User: How does this nanobody sit on its target, a DUF4911 domain-containing protein from the Cyanobacteriota/Melainabacteria group?

Target: MDSFEVFLRVRKEDIVFICPYFEAFAGLVAIRTPKPEAGDFATIKLMISPDFKEDFNQLLASLKRKLNFEITEPPQA

Starting nanobody: QLQLVESGGGLVQAGGSMRLSCAASRNDGIMLMGWHRQAPGKQRELVAKIVRKHLLYADSVKGRFTISRDNTKNTVYLQMNSLKVEDTAVYYCAAFDVDERRWYWGQGTQVTVSS

Predicted starting complex, target first:
Amino acid sequence: MDSFEVFLRVRKEDIVFICPYFEAFAGLVAIRTPKPEAGDFATIKLMISPDFKEDFNQLLASLKRKLNFEITEPPQA
Amino acid sequence: QLQLVESGGGLVQAGGSMRLSCAASRNDGIMLMGWHRQAPGKQRELVAKIVRKHLLYADSVKGRFTISRDNTKNTVYLQMNSLKVEDTAVYYCAAFDVDERRWYWGQGTQVTVSS
């Protein structure tokens, strides 16, 4: 059905921590690995069930206190 | 820093029912709780999980098993109906702490389904 998308710009070295974190929430959050980019950063795409949006925002805030990354708003439909 | 204590396992005839309980020592930071199982010689597999009000089940147990959570008792339950011999396994309670970013596991409880 419908989902909304969040993009994270992360250090490549942090992918090993970030991806398993969201994999715990499989079924409510889907994660796509990025295509290769030059440099130290990568972009991770997350697709979130609409019913999980508020909880996802809390989850993201919790993660941001421990890891450095940038959050991009999802594209408008 | 989170303790999970399972109870309710045992021996049951095929077609029977059993309820597992898992008491957690705290509730804060615990957005996800669930049940996994491991049969002899097999890998541990997800049975059911509850994330806030979202319930998710393995295909093999849909319609037979029900997960629920009582936040006043910090307890998650697994009601198992229409049990089959292939449900025989050690059942583990699991919780994911979003602030610590780690899984916690109970010691497991044996469920044996005899024909």

Advisor: All three CDR loops gather around target Phe25. Numbering each chain sequentially, binder Met31, Leu32, Val51 and Phe96 touch that ring, and Trp103 rests on neighbouring target Ala24. In CDR2, Lys49 hydrogen-bonds to the target backbone, Arg52 forms a salt bridge with target Asp55, and His54 and Leu56 meet target Leu28. In CDR3, Val98, Asp99 and Arg101 reach the target helix carrying Leu59, Arg65 and Lys66.

The structures and outcomes here all come from computation, not measurement.

User: Is L32V something I'd regret ordering, binding-wise?

Advisor: No, predicted binding improves. The shorter CDR1 side chain keeps target Phe25 but leaves Ala24, and binder Asp99 loses its salt bridge to target Arg65. These losses don't explain the gain, but this becomes the best design so far.

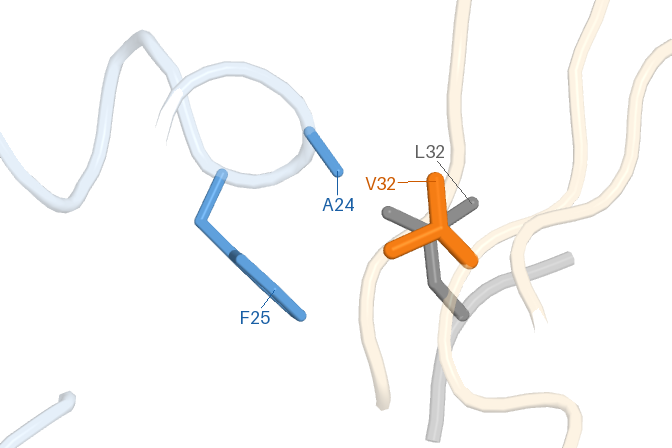
L32V beside target Ala24 and Phe25, with the old side chain gray, the new one orange and target residues blue. Throughout, dashed lines are the polar contacts of just the one model drawn; the description keeps to bonds found in a majority of the models.

User: Say whether adding R52G/L56V/R101A/W103Y raises binding.

Advisor: It doesn't; predicted binding falls sharply, with no reliable placement of the nanobody. All four side chains shrink, including those touching target Asp55, Leu28, Tyr21 and Ala24, which may remove too much support at once.

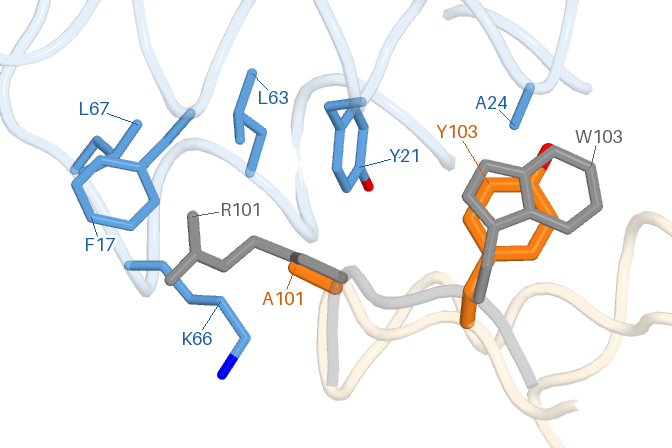
R101A and W103Y near target Tyr21, Ala24 and Leu63.

User: Should I expect M31W/V51Y to leave binding intact, or change it?

Advisor: Expect a change for the worse. Binder Trp31 adds target Tyr21 and Leu63 to methionine's contacts, while Tyr51 loses target Leu28. Binder Phe96 also leaves target Phe25, and Val98 leaves target Leu59, suggesting that the bulky rings displace their neighbours.

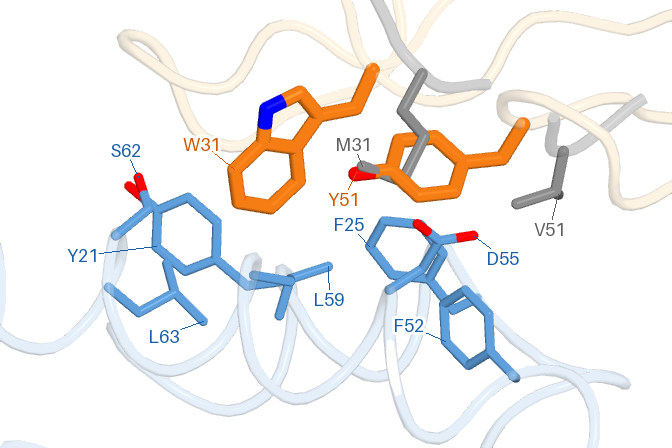
M31W and V51Y near target Tyr21, Phe25, Phe52 and Leu59.

User: Does M31F/R52S/L56V/F96N sacrifice binding strength?

Advisor: Yes, much of the predicted strength goes, and the binding geometry is uncertain. Serine cannot keep the salt bridge to target Asp55, and polar asparagine probably suits target Tyr21, Ala24 and Phe25 less than phenylalanine does. No single replacement can be blamed.

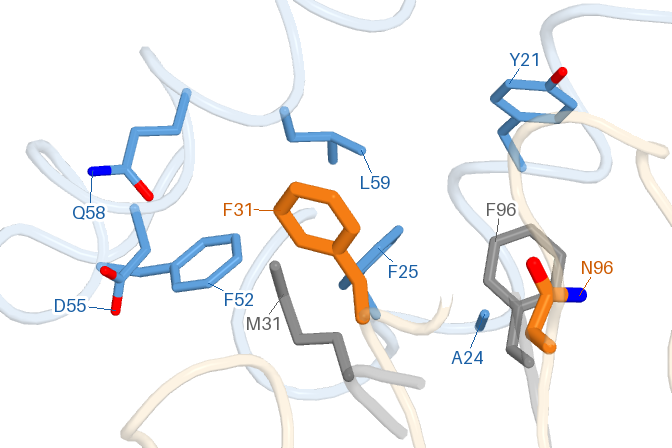
M31F and F96N near target Tyr21, Phe25 and Leu59.

User: Evaluate the effect of K49R/L56Q/F96V/D99Y on affinity.

Advisor: Computed affinity decreases greatly. There is no dependable structure to explain it, but the replacements may disturb binder Lys49's hydrogen bonds to the backbone of target Ala24 and Ala26, along with the nonpolar packing of binder Leu56 and Phe96.

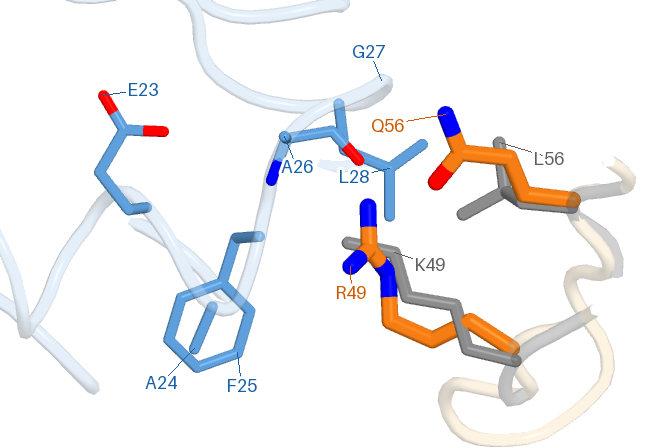
K49R and L56Q laid onto the earlier design's pose, near target Ala24, Ala26 and Leu28.

User: Is complex formation favoured or disfavoured by F96L?

Advisor: Strongly disfavoured, in the prediction. Phe96 in CDR3 spans target Tyr21, Ala24 and Phe25, whereas leucine reaches only Phe25. Being hydrophobic seems insufficient here; this helix face apparently needs the ring's breadth.

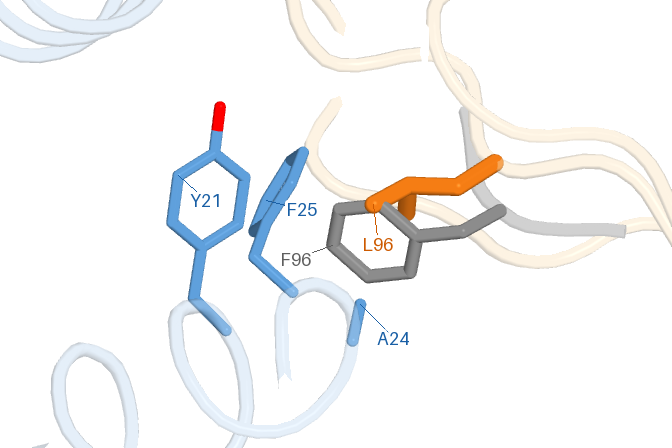
F96L beside target Tyr21, Ala24 and Phe25.

User: Would I regret ordering R52G alone?

Advisor: Probably; predicted binding gets worse. Glycine gives up arginine's packing and salt bridge with target Asp55. Binder Met31 picks up target Phe52 and Asp55, apparently without making up the difference.

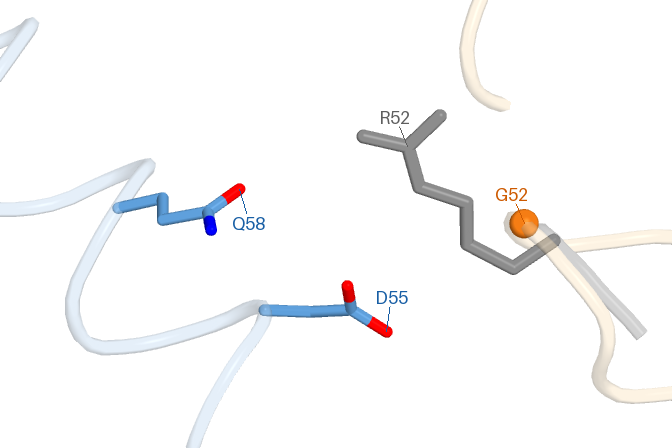
R52G beside target Asp55 and Gln58.

User: Say whether H54R/F96W/D99E/W103F raises binding.

Advisor: It doesn't; modelled binding is far weaker, with no trustworthy arrangement. Arginine may fit poorly where histidine meets target Leu28 and Asp51, and resizing both binder rings on target Ala24 may spoil their fit. These effects can't be separated.

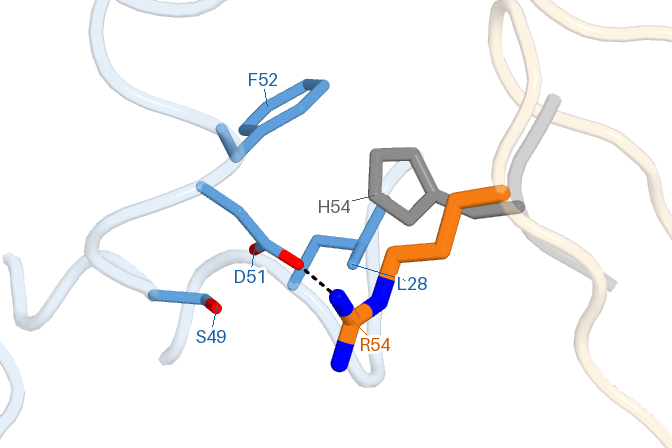
H54R near target Leu28, Asp51 and Phe52.

User: Should I expect R52I/F96Y to preserve binding, or change it?

Advisor: Expect it to worsen. Binder Ile52 touches target Phe52 and Asp55 but cannot form a salt bridge. Tyr96 keeps target Tyr21 and Ala24 but loses Phe25, while binder Met31 and Val98 both leave target Leu59. The lost charge, the added hydroxyl or both could be responsible.

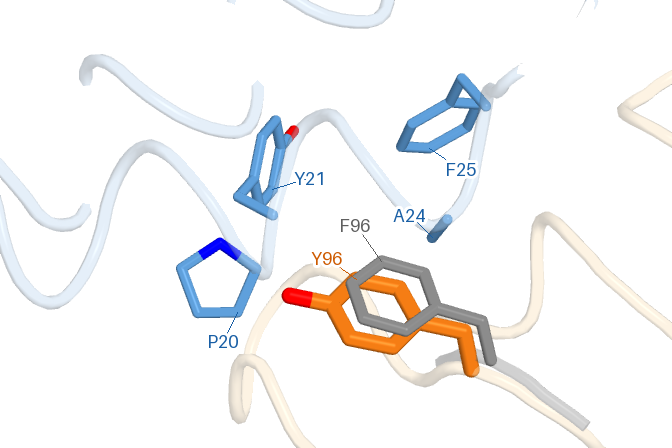
F96Y near target Pro20, Tyr21, Ala24 and Phe25.

User: Does R52Y/H54L sacrifice binding strength?

Advisor: Yes, predicted strength drops steeply, and the new contacts are unresolved. CDR2 loses the charge that pairs with target Asp55 and the ring that lies against target Leu28 and Asp51. Tyrosine and leucine may be poor substitutes.

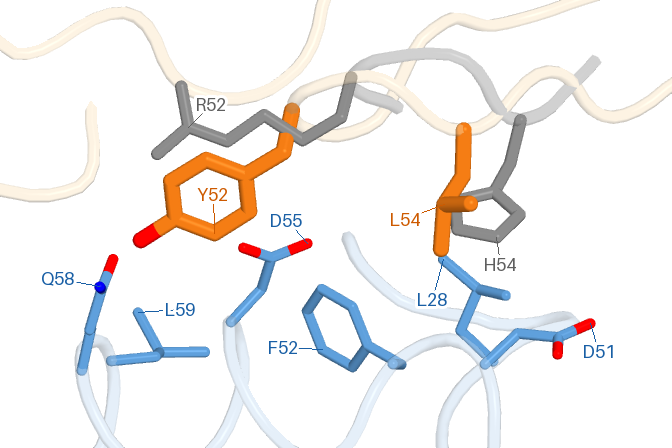
R52Y and H54L near target Leu28, Asp51 and Asp55.

User: Evaluate the effect of W103T on affinity.

Advisor: Predicted affinity decreases greatly. Threonine loses tryptophan's contact with target Ala24, although binder Asp99 gains a hydrogen bond to target Ser62. That modest change hardly explains so large a drop; the indole may also support the shape of CDR3.

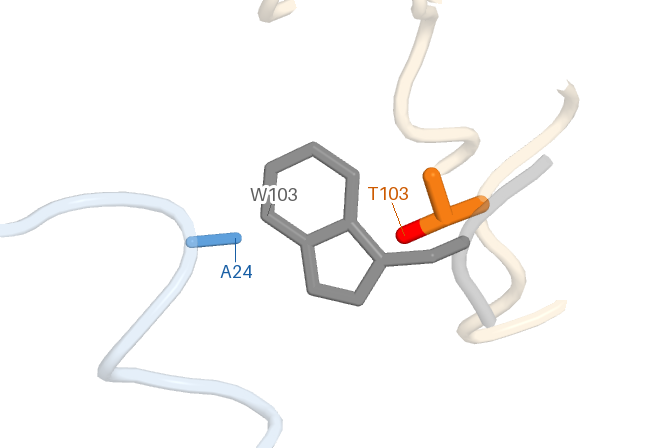
W103T beside target Ala24.

User: Is complex formation favoured or disfavoured by R52G/F96L/V98I/W103Y?

Advisor: Heavily disfavoured in the prediction, which settles on no clear complex. R52G and F96L each hurt alone, so lost contacts with target Asp55, Tyr21 and Ala24 plausibly contribute. The best design so far still carries only L32V.

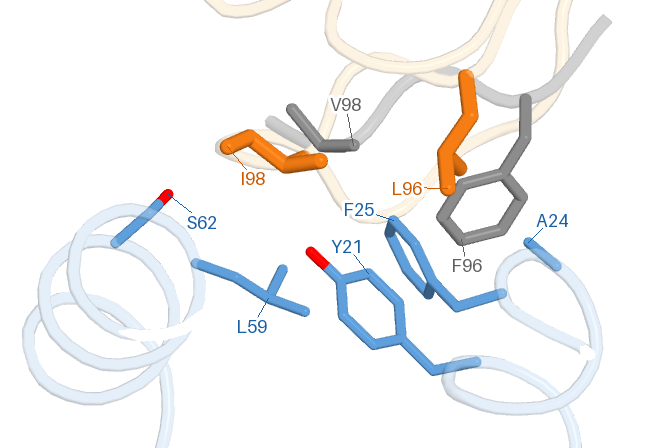
V98I and F96L near target Tyr21, Phe25 and Leu59.

User: Is G29S/R52G/H54F/R101M something I'd regret ordering?

Advisor: No, it improves predicted binding, and all four replacements carry forward. Binder Phe54 keeps histidine's contacts with target Leu28 and Asp51 and adds Phe52. Met101 keeps arginine's contacts with target Tyr21 and Leu63 and adds Phe17 and Lys66. Binder Val98 trades a backbone hydrogen bond to target Tyr21 for contact with Phe25.

Binder Ser29 and Gly52 make no lasting contact. Since R52G alone hurts, broader nonpolar packing probably outweighs the missing salt bridge, though no one replacement can take the credit.

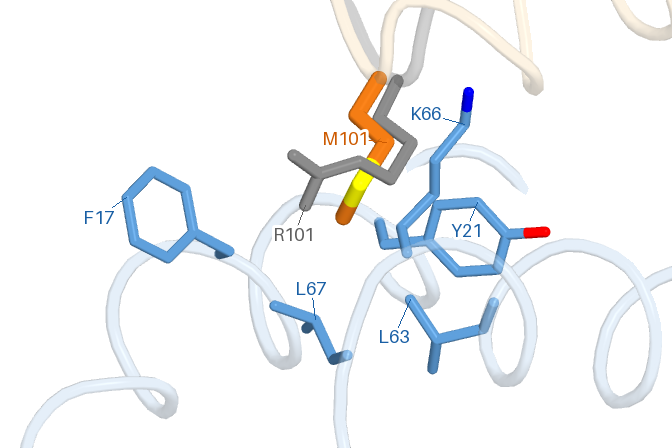
R101M near target Phe17, Tyr21, Leu63 and Lys66.

User: Say whether F54G/F96L/V98I/D99E raises binding from there.

Advisor: It doesn't; computed binding is much lower. Gly54 loses all the ring's contacts, Leu96 loses target Ala24, and Ile98 shifts from target Tyr21 and Phe25 toward Gln58 and Ser62. Binder Lys49 and Leu56 let go of target Ala26 and Leu28, respectively. Glu99 gains a salt bridge to target Arg65, seemingly too little to offset the lost packing.

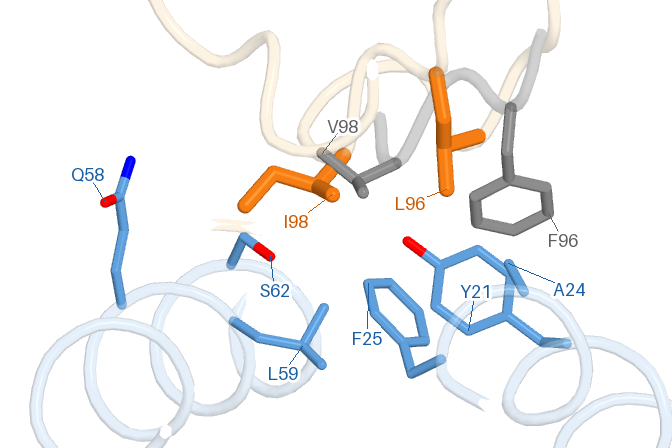
V98I and F96L near target Tyr21, Phe25, Gln58 and Ser62.

User: Should I expect M31P/V32L to leave binding intact, or change it?

Advisor: Expect a change for the better, making this the best design so far. Restored Leu32 again touches target Ala24 as well as Phe25, while Pro31 keeps target Phe25 and gives up Leu59. Proline may stiffen CDR1 usefully. Valine does better in the starting design, so the preference at binder position 32 may depend on its surroundings.

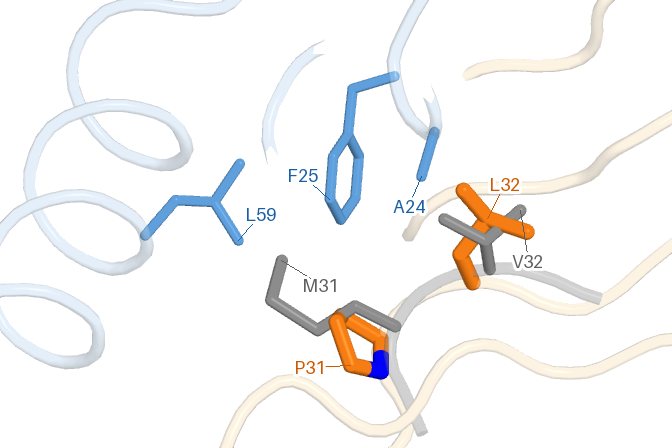
M31P and V32L near target Ala24, Phe25 and Leu59.

User: Does P31Q/F96I sacrifice binding strength?

Advisor: Yes, the predicted loss is large, and the nanobody has no well-defined position. Both original residues touch target Phe25. Flexible, polar glutamine and branched isoleucine probably cover that aromatic patch less well.

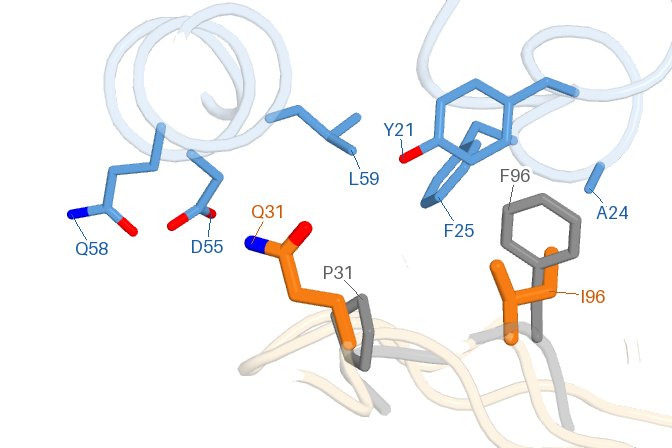
F96I and P31Q near target Tyr21, Ala24 and Phe25.

User: Evaluate the effect of F54Y/L56Y/V98M/M101Y on affinity.

Advisor: Modelled affinity decreases sharply. Every side chain grows, and the tyrosines bring hydroxyls to largely nonpolar sites around target Leu28, Phe52 and Phe17. Crowding is plausible, but there is no reliable structure to confirm it.

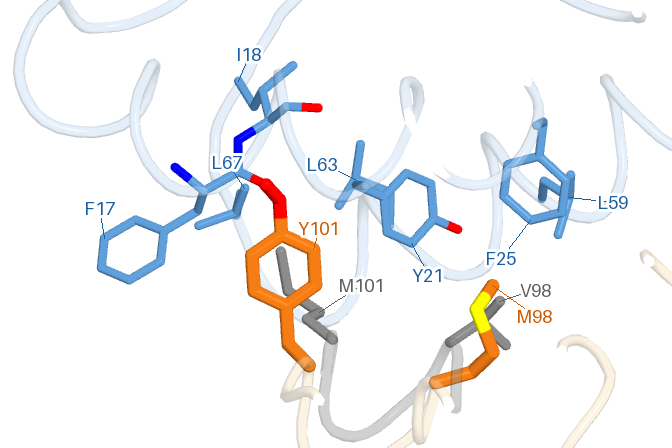
M101Y and V98M near target Phe17, Tyr21, Phe25 and Leu63.

User: Which design is best overall?

Advisor: The one carrying G29S/M31P/R52G/H54F/R101M, with position 32 back to leucine. It is predicted to bind far better than the start, with a confidently modelled interface.

Final nanobody: QLQLVESGGGLVQAGGSMRLSCAASRNDSIPLMGWHRQAPGKQRELVAKIVGKFLLYADSVKGRFTISRDNTKNTVYLQMNSLKVEDTAVYYCAAFDVDEMRWYWGQGTQVTVSS

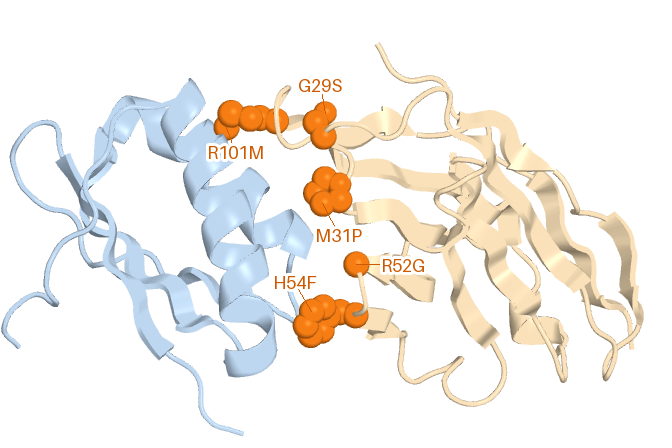
The final complex, with the target pale blue, the binder pale orange and side chains that differ from the start as orange spheres.

User: What does this target want from a binder?

Advisor: The predictions favour closely fitted nonpolar cover over target Tyr21, Ala24 and Phe25. The clearest needs are binder Phe96 and Trp103, where single replacements with smaller residues cost heavily. Binder Pro31, Leu32, Val51 and Val98 complete that cover, and Lys49 donates hydrogen bonds to the target backbone.

On the flanks, the favoured combination puts aromatic Phe54 against target Leu28 and Phe52, Leu56 against target Leu28, and flexible Met101 against target Phe17, Tyr21 and Leu63. Acidic Asp99 pairs with target Arg65.

The predictions argue against replacing binder Phe96, cutting Trp103 down to a small residue, or putting large rings at 31 and 51 together. They favour giving up the salt bridge of binder Arg52 only alongside compensating replacements.